Researcher: The target is a DUF2188 domain-containing protein from the Azotobacter group: MAKTEEYDMAIWSITFNKDGNTVKMVTESAAKPSVEEASRKVLELARREGFERRDNGGGNGAKEPALQLFERYGITLSGILKTG

The starting antibody Fv is: VH: EVQLVESGGGLVQPGGSLKLSCAASGFTFSKSIMNWVRQAPGKGLEWVARIYSKSYDYDTYYADSVKDRFTISRDDSKNTAYLQMNNLKTEDTAVYYCARFPQFDEDLSSYWGQGTLVTVSS VL: QTVVTQEPSLTVSPGGTVTLTCGSSTGDVGSVNFANWVQQKPGQAPRGLIGSTNYRVSGTPARFSGSLLGGKAALTLSGVQPEDEAEYYCLLILDSVGVFGGGTKLTVL

A model of the two together, with the target as the first chain:
């Protein structure tokens, strides 16, 4: 996304599970976000919103964003859908 | 029931210092990200600083306009946030608000104090 | 650096619908930023309305909705009431640094 030319933008719903609940965020992107891109956006949201951390702020060993979400926050992605 | 009460404002000369306090009650202060926002007379809102909770090692962030002059801090045992303002300038004249912006891990509540006036004038 | 742009003023009739927008100089809002909307009435402290682009803050009337629109954040008021006359600020937070827009003065008449 950051290095590509802008095309017609679409609205994507990224859904994830947190503490047994399904939560949704929206993002705008020309292409469907990959799992890695969506995971990075959820990581950014979690930090921006100050989600409670499960790892006590220590470094985690996971480099993959989806694993960081789970280890750091107990979050798992559940969907990426075009909504607008 | 929820209150944020700012104090410590007043008249100060350029180059002077003030320390503002924000006493919180009615919500879980220790899990909250706390912010200072200011509003110069007749002007819009300007974000000043924020401080994260203990689980984020109390990380702090500042607007460029106040960086290296202002220091945000907190004492979770007193449910209080602080703003130490040094080397004050006339452009720092504003009402200073303490605020908690919405957070997902809470009931999506947002709280603002009533503000404390800081006047920097010779 | 980041400049947050809002319409300076808008007018709407009671019962009407109005949409306020919030743009960022550093990129499309939905791709790099999340928006918060803050209401301030004359002589009063600000009040949070919308967090994380589209979530109503507890106590925000249902006529307020947040969304994304063409690379900007949007606040839509449907069925506007006289008490909605206020200044509305967009706050964007990028990398934990906040930037307010200049505010939109909404007039209800």
């Amino acid at each position: 996304m950051a290095k590509t030319e802008e095309y017609d933008m679409a609205i994507w719903s990224i859904t994830f599970n947190k503490d047994g609940n399904t939560v949704k965020m929206v993002t705008e992107s020309a292409a469907k976000p990959s799992v890695e891109e969506a995971s990075r956006k959820v990581l950014e949201l979690a930090r921006r919103e100050g989600f409670e951390r499960r790892d006590n702020g220590g470094g985690n060993g996971a480099k993959e964003p989806a694993l960081q979400l789970f280890e750091r926050y107990g979050i798992t992605l559940s969907g990426i859908l075009k909504t607008g | 029931e929820v209150q944020l009460v700012e104090s410590g404002g007043g008249l100060v000369q350029p180059g002077g210092s003030l320390k503002l306090s924000c006493a919180a009650s009615g919500f879980t202060f220790s899990k909250s990200i706390m912010n200072w926002v200011r509003q110069a007379p007749g002007k819009g809102l300007e974000w000043v600083a924020r401080i994260y909770s203990k689980s984020y090692d109390y990380d702090t962030y500042y607007a460029d306009s106040v960086k290296d002059r202002f220091t945000i801090s907190r004492d979770d045992s007193k449910n209080t946030a602080y703003l130490q303002m040094n080397n004050l300038k006339t452009e720092d004249t504003a009402v200073y608000y303490c605020a908690r912006f919405p957070q997902f891990d809470e009931d999506l509540s947002s709280y603002w104090g009533q503000g404390t006036l800081v006047t920097v004038s010779s | 650096q980041t400049v947050v742009t809002q319409e300076p003023s808008l007018t709407v009739s009671p019962g009407g619908t109005v949409t306020l927008t919030c743009g960022s100089s550093t990129g499309d809002v939905g791709s790099v930023n999340f928006a918060n909307w803050v209401q301030q009435k004359p002589g009063q402290a600000p009040r949070g309305l919308i967090g994380s682009t589209n979530y109503r803050v507890s106590g925000t009337p249902a006529r307020f909705s947040g969304s994304l629109l063409g690379g900007k954040a949007a606040l839509t008021l449907s069925g506007v009431q006289p008490e909605d006359e206020a200044e509305y600020y967009c706050l964007l937070i990028l990398d934990s640094v906040g930037v307010f827009g200049g505010g939109t003065k909404l007039t209800v008449l």

Modeller: Every structure and binding outcome here is computed, not measured.

Researcher: Numbering each chain sequentially, with H: for heavy, L: for light and no prefix for the target, is the H:F104H plus L:S52N variant worse at binding than the start?

Modeller: No, they are predicted to be comparable, so the start remains the reference. In CDR-H3, histidine gives up phenylalanine's packing against L45 and F51 but adds a backbone hydrogen bond to E49. In CDR-L2, the hydrogen bond from L:52 moves from E49 to R48.

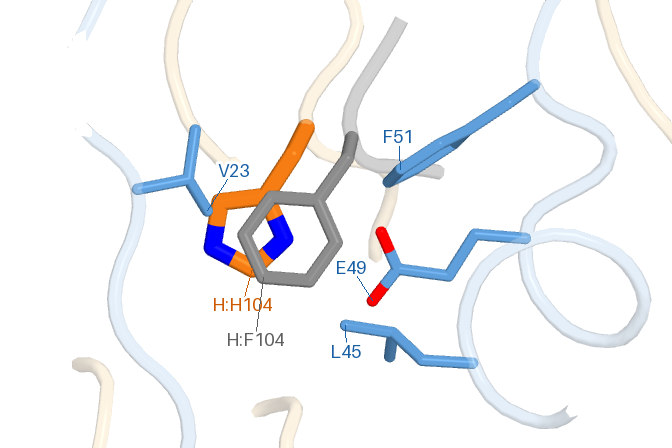
H:F104H near L45, E49 and F51, with the old side chain gray, the new one orange and target residues blue. These views use one predicted model apiece and draw its polar contacts as dashes; only those that persist from model to model count as bonds in the text.

Researcher: Are H:K31R and L:G30Q likely to make the binder stickier?

Modeller: No, likely less sticky. In the reference, H:K31 in CDR-H1 forms a salt bridge with E52, and the backbone of L:G30 in CDR-L1 hydrogen-bonds to T27 and E28. The variant cannot be placed reliably, so its contacts offer no explanation.

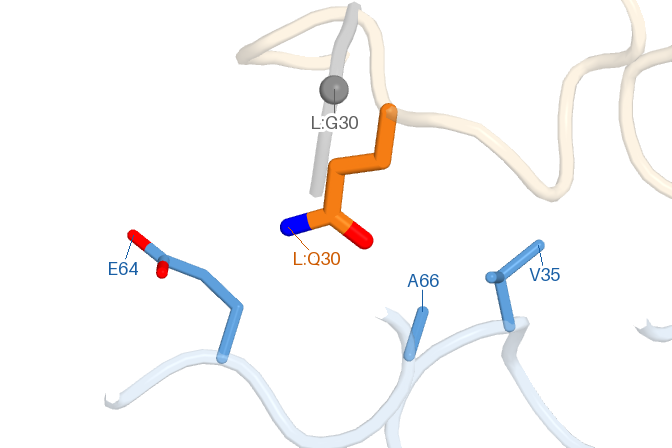
L:G30Q with V35, E64 and A66, the old binder overlaid on the new pose.

Researcher: Is L:N54I predicted to improve on the reference?

Modeller: Yes, an improvement, and it becomes the reference. This CDR-L2 asparagine rests against V26, whereas isoleucine reaches both V26 and K24. A branched hydrocarbon probably suits the strand surface formed by valine and the nonpolar stem of lysine.

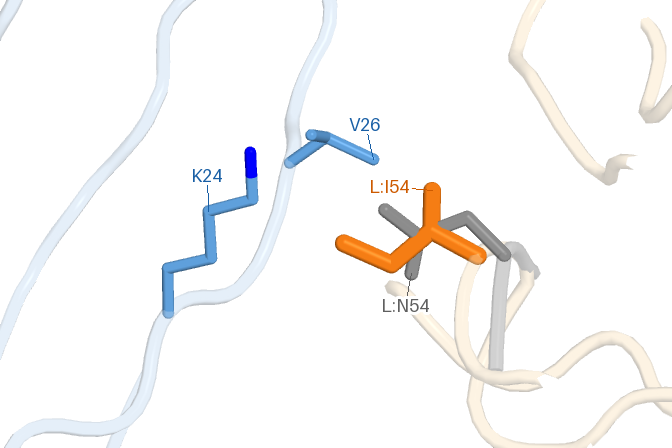
L:N54I beside K24 and V26.

Researcher: Is complex formation favoured or disfavoured by L:G30R with L:I93L?

Modeller: Strongly disfavoured in the prediction. The glycine's backbone bonds are again at stake, along with the packing and backbone hydrogen bond that L:I93 in CDR-L3 offers R48. No dependable pose emerges, and the two effects cannot be separated.

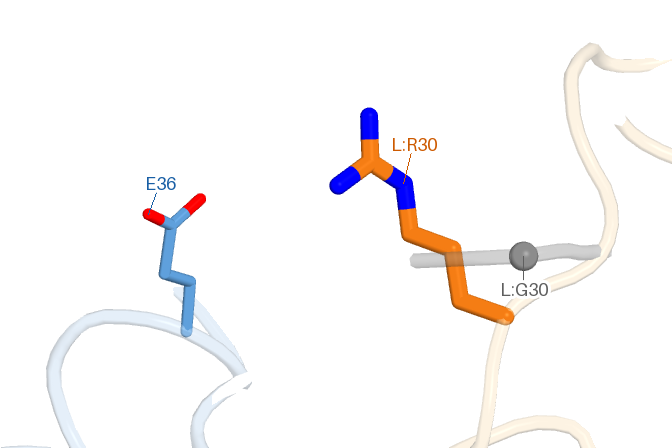
L:G30R with E36, the old binder overlaid on the new pose.

Researcher: Any binding penalty from L:I54M with L:I93T?

Modeller: Yes, a predicted penalty. Methionine still lies against K24 and V26, and threonine against R48, but the backbone hydrogen bond from L:93 to R48 disappears. That loss or methionine's greater flexibility could be responsible.

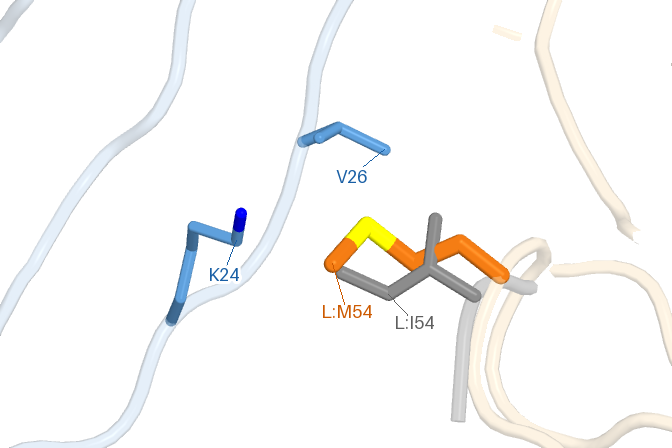
L:I54M beside K24 and V26.

Researcher: Does the variant with H:Y56Q and L:S52D bind worse than the reference?

Modeller: Yes, it is predicted to be far worse, with no trustworthy pose. The CDR-H2 tyrosine lies against R47, G50 and R53 and hydrogen-bonds to Y73 and the F51 backbone, a lot for glutamine to replace. Aspartate might also repel E49, the serine's partner.

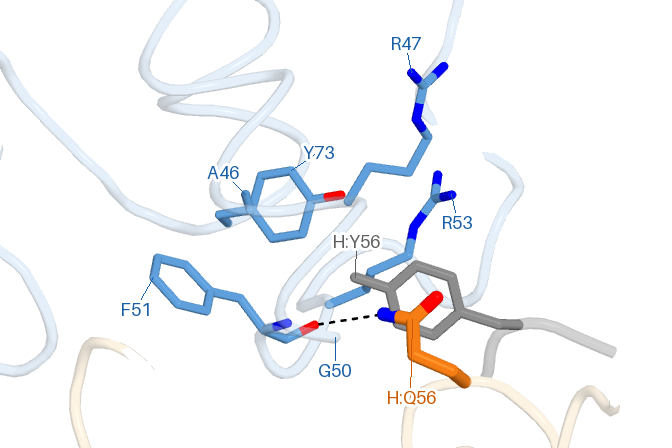
H:Y56Q among R47, G50, F51, R53 and Y73.

Researcher: Should H:Y56E with L:S52V make the binder stickier?

Modeller: No, it is expected to be less sticky. Glutamate forms salt bridges with R47 and R53 but loses the tyrosine's bonds to F51 and Y73. Valine trades the E49 hydrogen bond for packing against L45 and E49. Elsewhere, L:D95 comes near the like-charged E44, and H:F104 stops packing against E49. The new charge pairs apparently fail to compensate.

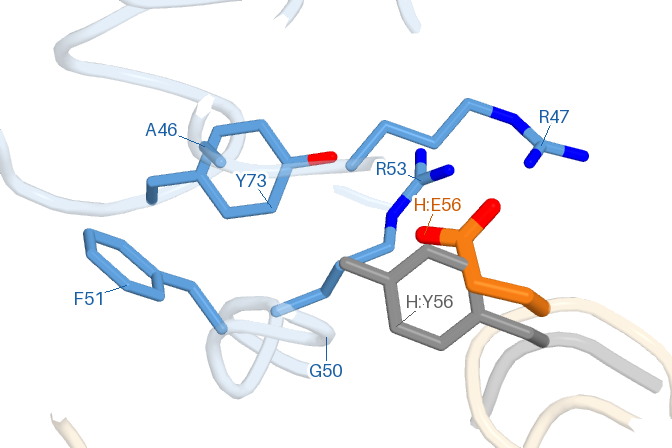
H:Y56E among R47, G50, F51, R53 and Y73.

Researcher: Is L:G30P predicted to be an improvement?

Modeller: No, a setback. Proline loses the backbone bonds to T27 and E28 and only grazes K41. With no amide hydrogen and a constrained ring, it is a poor stand-in for glycine. All three replacements here fit a need for glycine's small size or backbone freedom, though only this step isolates the position.

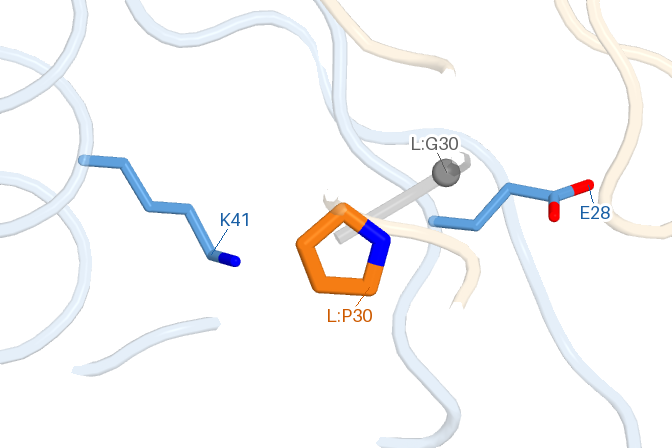
L:G30P with E28 and K41.

Researcher: Does L:L94G favour or disfavour complex formation?

Modeller: Neither, as modelled, so the reference stands. Leucine and glycine both merely brush R48, suggesting that this CDR-L3 side chain contributes little. Added light-chain contacts with M9 and E28 bring no evident benefit.

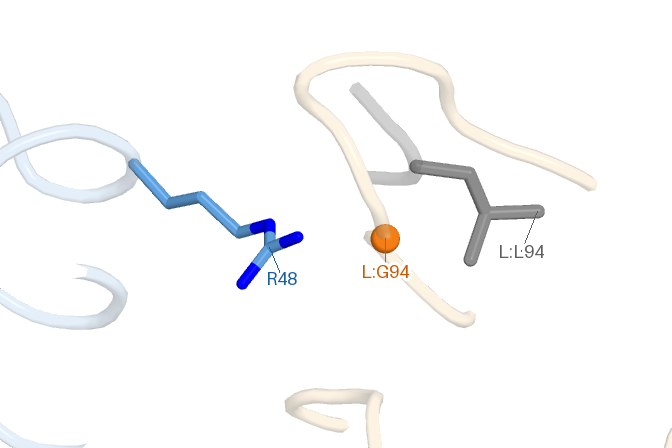
L:L94G near R48.

Researcher: Does L:N33W carry a binding penalty?

Modeller: None is predicted, and no bonus either, so it is not kept. The CDR-L1 asparagine hardly reaches V26, while tryptophan settles against T27 and K41. The contacts do not explain why this extra packing gains nothing.

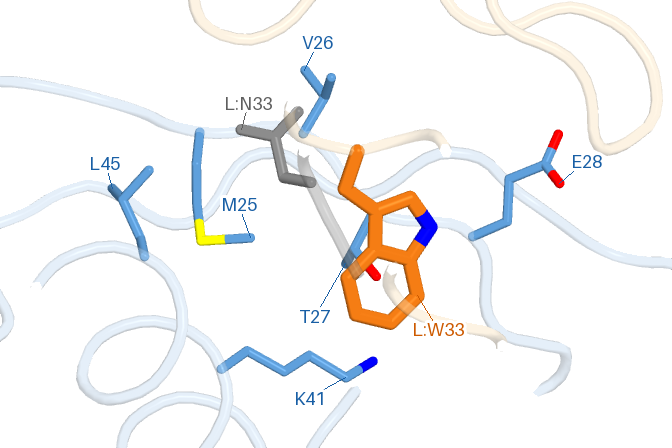
L:N33W near V26, T27 and K41.

Researcher: Is the H:K31H variant worse at binding than the reference?

Modeller: No, they are computed to be comparable, and lysine stays. Histidine keeps the packing against E52 without the salt bridge. That charge pair may be worth little, as is common where water competes for both partners.

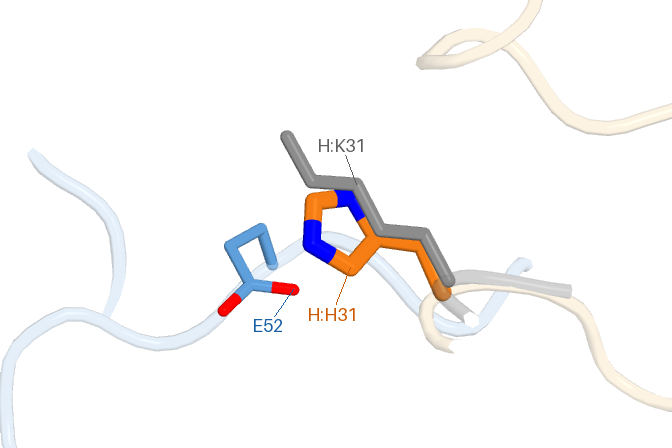
H:K31H beside E52.

Researcher: Are H:D105L and L:D95T likely to make the binder stickier?

Modeller: Yes, predicted stickier, and both join the reference. The CDR-H3 aspartate has no consistent target contact, whereas leucine meets the hydrophobic V23 and F51. In CDR-L3, threonine gives up a salt bridge with R48. Backbone hydrogen bonds appear from H:S55 to R53 and H:F104 to E49, while H:I33 and L:Y55 lose packing. Covering nonpolar surface plausibly helps, but neither substitution is tested alone.

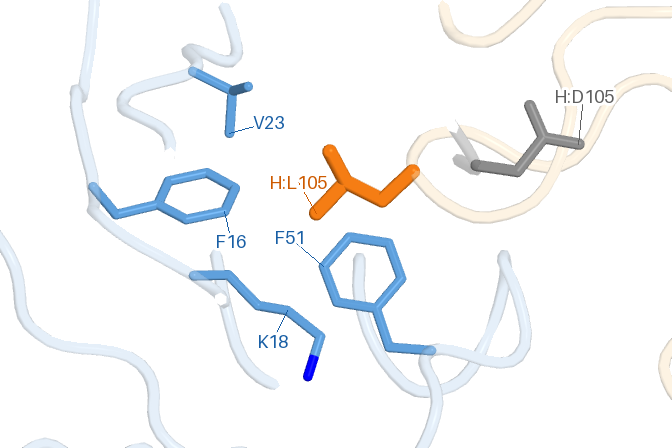
H:D105L with F16, K18, V23 and F51.

Researcher: Is H:I33Y predicted to improve on that reference?

Modeller: No, it is a large step backward. The CDR-H1 isoleucine only skims R48, E49 and G50, while tyrosine presses against all three. H:Y56 gains a bond to the A46 backbone, but H:S55 loses its bond to R53. The ring may be too bulky here, although the contacts alone do not explain so large a drop.

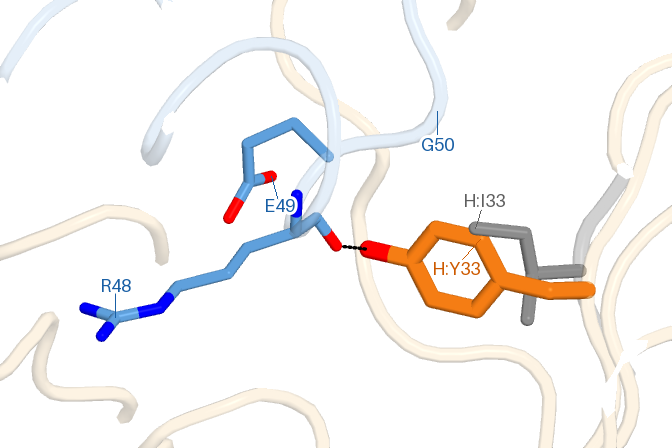
H:I33Y beside R48, E49 and G50.

Researcher: Is complex formation favoured or disfavoured by H:R50L with H:S55T?

Modeller: Disfavoured, by prediction. In CDR-H2, leucine loses arginine's faint contact with R48, and threonine leans on R53 without the backbone bond that serine makes. H:Y52 gains packing against R47. The lost bond may matter, but either substitution could be the cause.

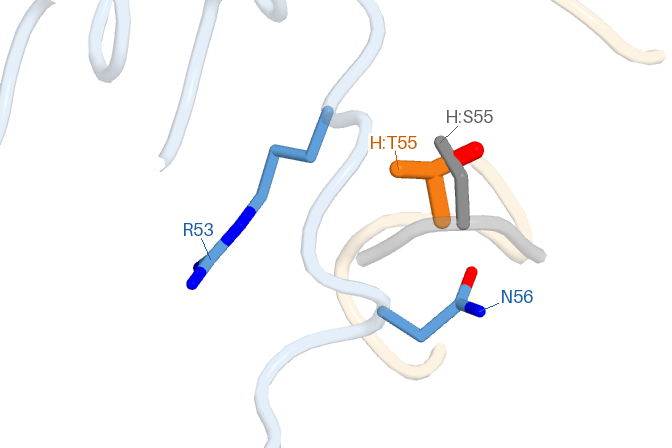
H:S55T near R53 and N56.

Researcher: Any binding penalty from H:F104I?

Modeller: None; it is a predicted bonus and enters the reference. Isoleucine lets go of V23 but keeps L45, E49, F51 and the backbone bond to E49. Its neighbour H:L105 now also reaches N21, and L:Y55 regains packing against K24. A smaller side chain that is still hydrophobic may let the surrounding loops settle more closely.

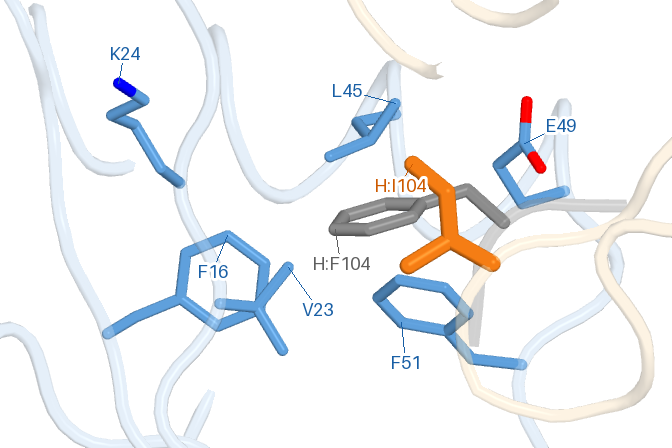
H:F104I among V23, L45, E49 and F51.

Researcher: Does the L:F34Y variant bind worse than the reference?

Modeller: No, the predictions are comparable, and phenylalanine stays. This CDR-L1 ring contacts M25, L45 and R48, of which tyrosine keeps only R48. L:S31 gains a backbone bond to T27 and L:N33 meets M25, while L:T53 loses V26 and L:L68 loses I11. The gains and losses seem to cancel.

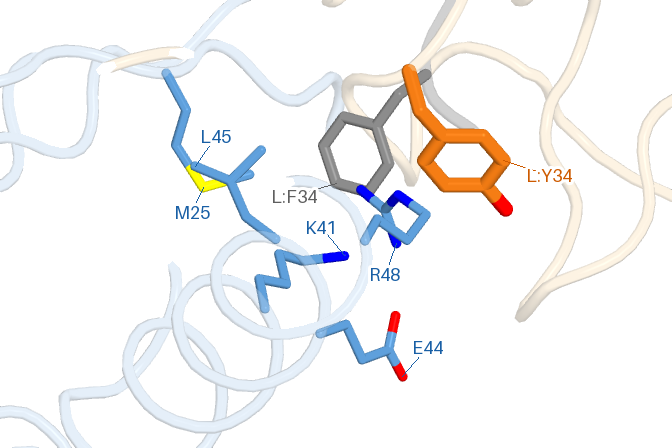
L:F34Y near M25, L45 and R48.

Researcher: Which design ranks best overall?

Modeller: The one carrying L:N54I, H:D105L, L:D95T and H:F104I. It is predicted to bind far better than the start, with a confidently modelled interface: VH: EVQLVESGGGLVQPGGSLKLSCAASGFTFSKSIMNWVRQAPGKGLEWVARIYSKSYDYDTYYADSVKDRFTISRDDSKNTAYLQMNNLKTEDTAVYYCARFPQILEDLSSYWGQGTLVTVSS VL: QTVVTQEPSLTVSPGGTVTLTCGSSTGDVGSVNFANWVQQKPGQAPRGLIGSTIYRVSGTPARFSGSLLGGKAALTLSGVQPEDEAEYYCLLILTSVGVFGGGTKLTVL

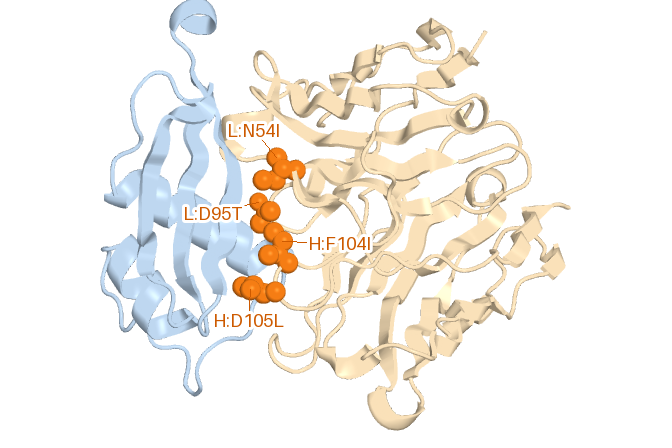
The final complex, with the target pale blue, the binder pale orange and side chains that differ from the start as orange spheres.

Researcher: What does this target want from a binder?

Modeller: The predictions favour branched hydrophobic side chains on its nonpolar surfaces: isoleucine at L:54 against K24 and V26, and isoleucine at H:104 against L45, E49 and F51. Leucine at H:105, covering K18, N21, V23 and F51, is favoured in combination with threonine at L:95.

They also favour keeping glycine at L:30 for its backbone bonds to T27 and E28. Tyrosine at H:56, serine at H:55 and L:52, and isoleucine at L:93 engage the stretch from R47 to R53, though the case for each rests on paired substitutions. H:D59 and H:Y61 hold R47 as well, but are untested.

They argue against proline at L:30, a bulky ring at H:33 and, less certainly, trading the H:56 ring for a flexible polar side chain. Extra contacts or salt bridges do not by themselves improve predicted binding, so add packing where it leaves the backbone hydrogen bonds intact.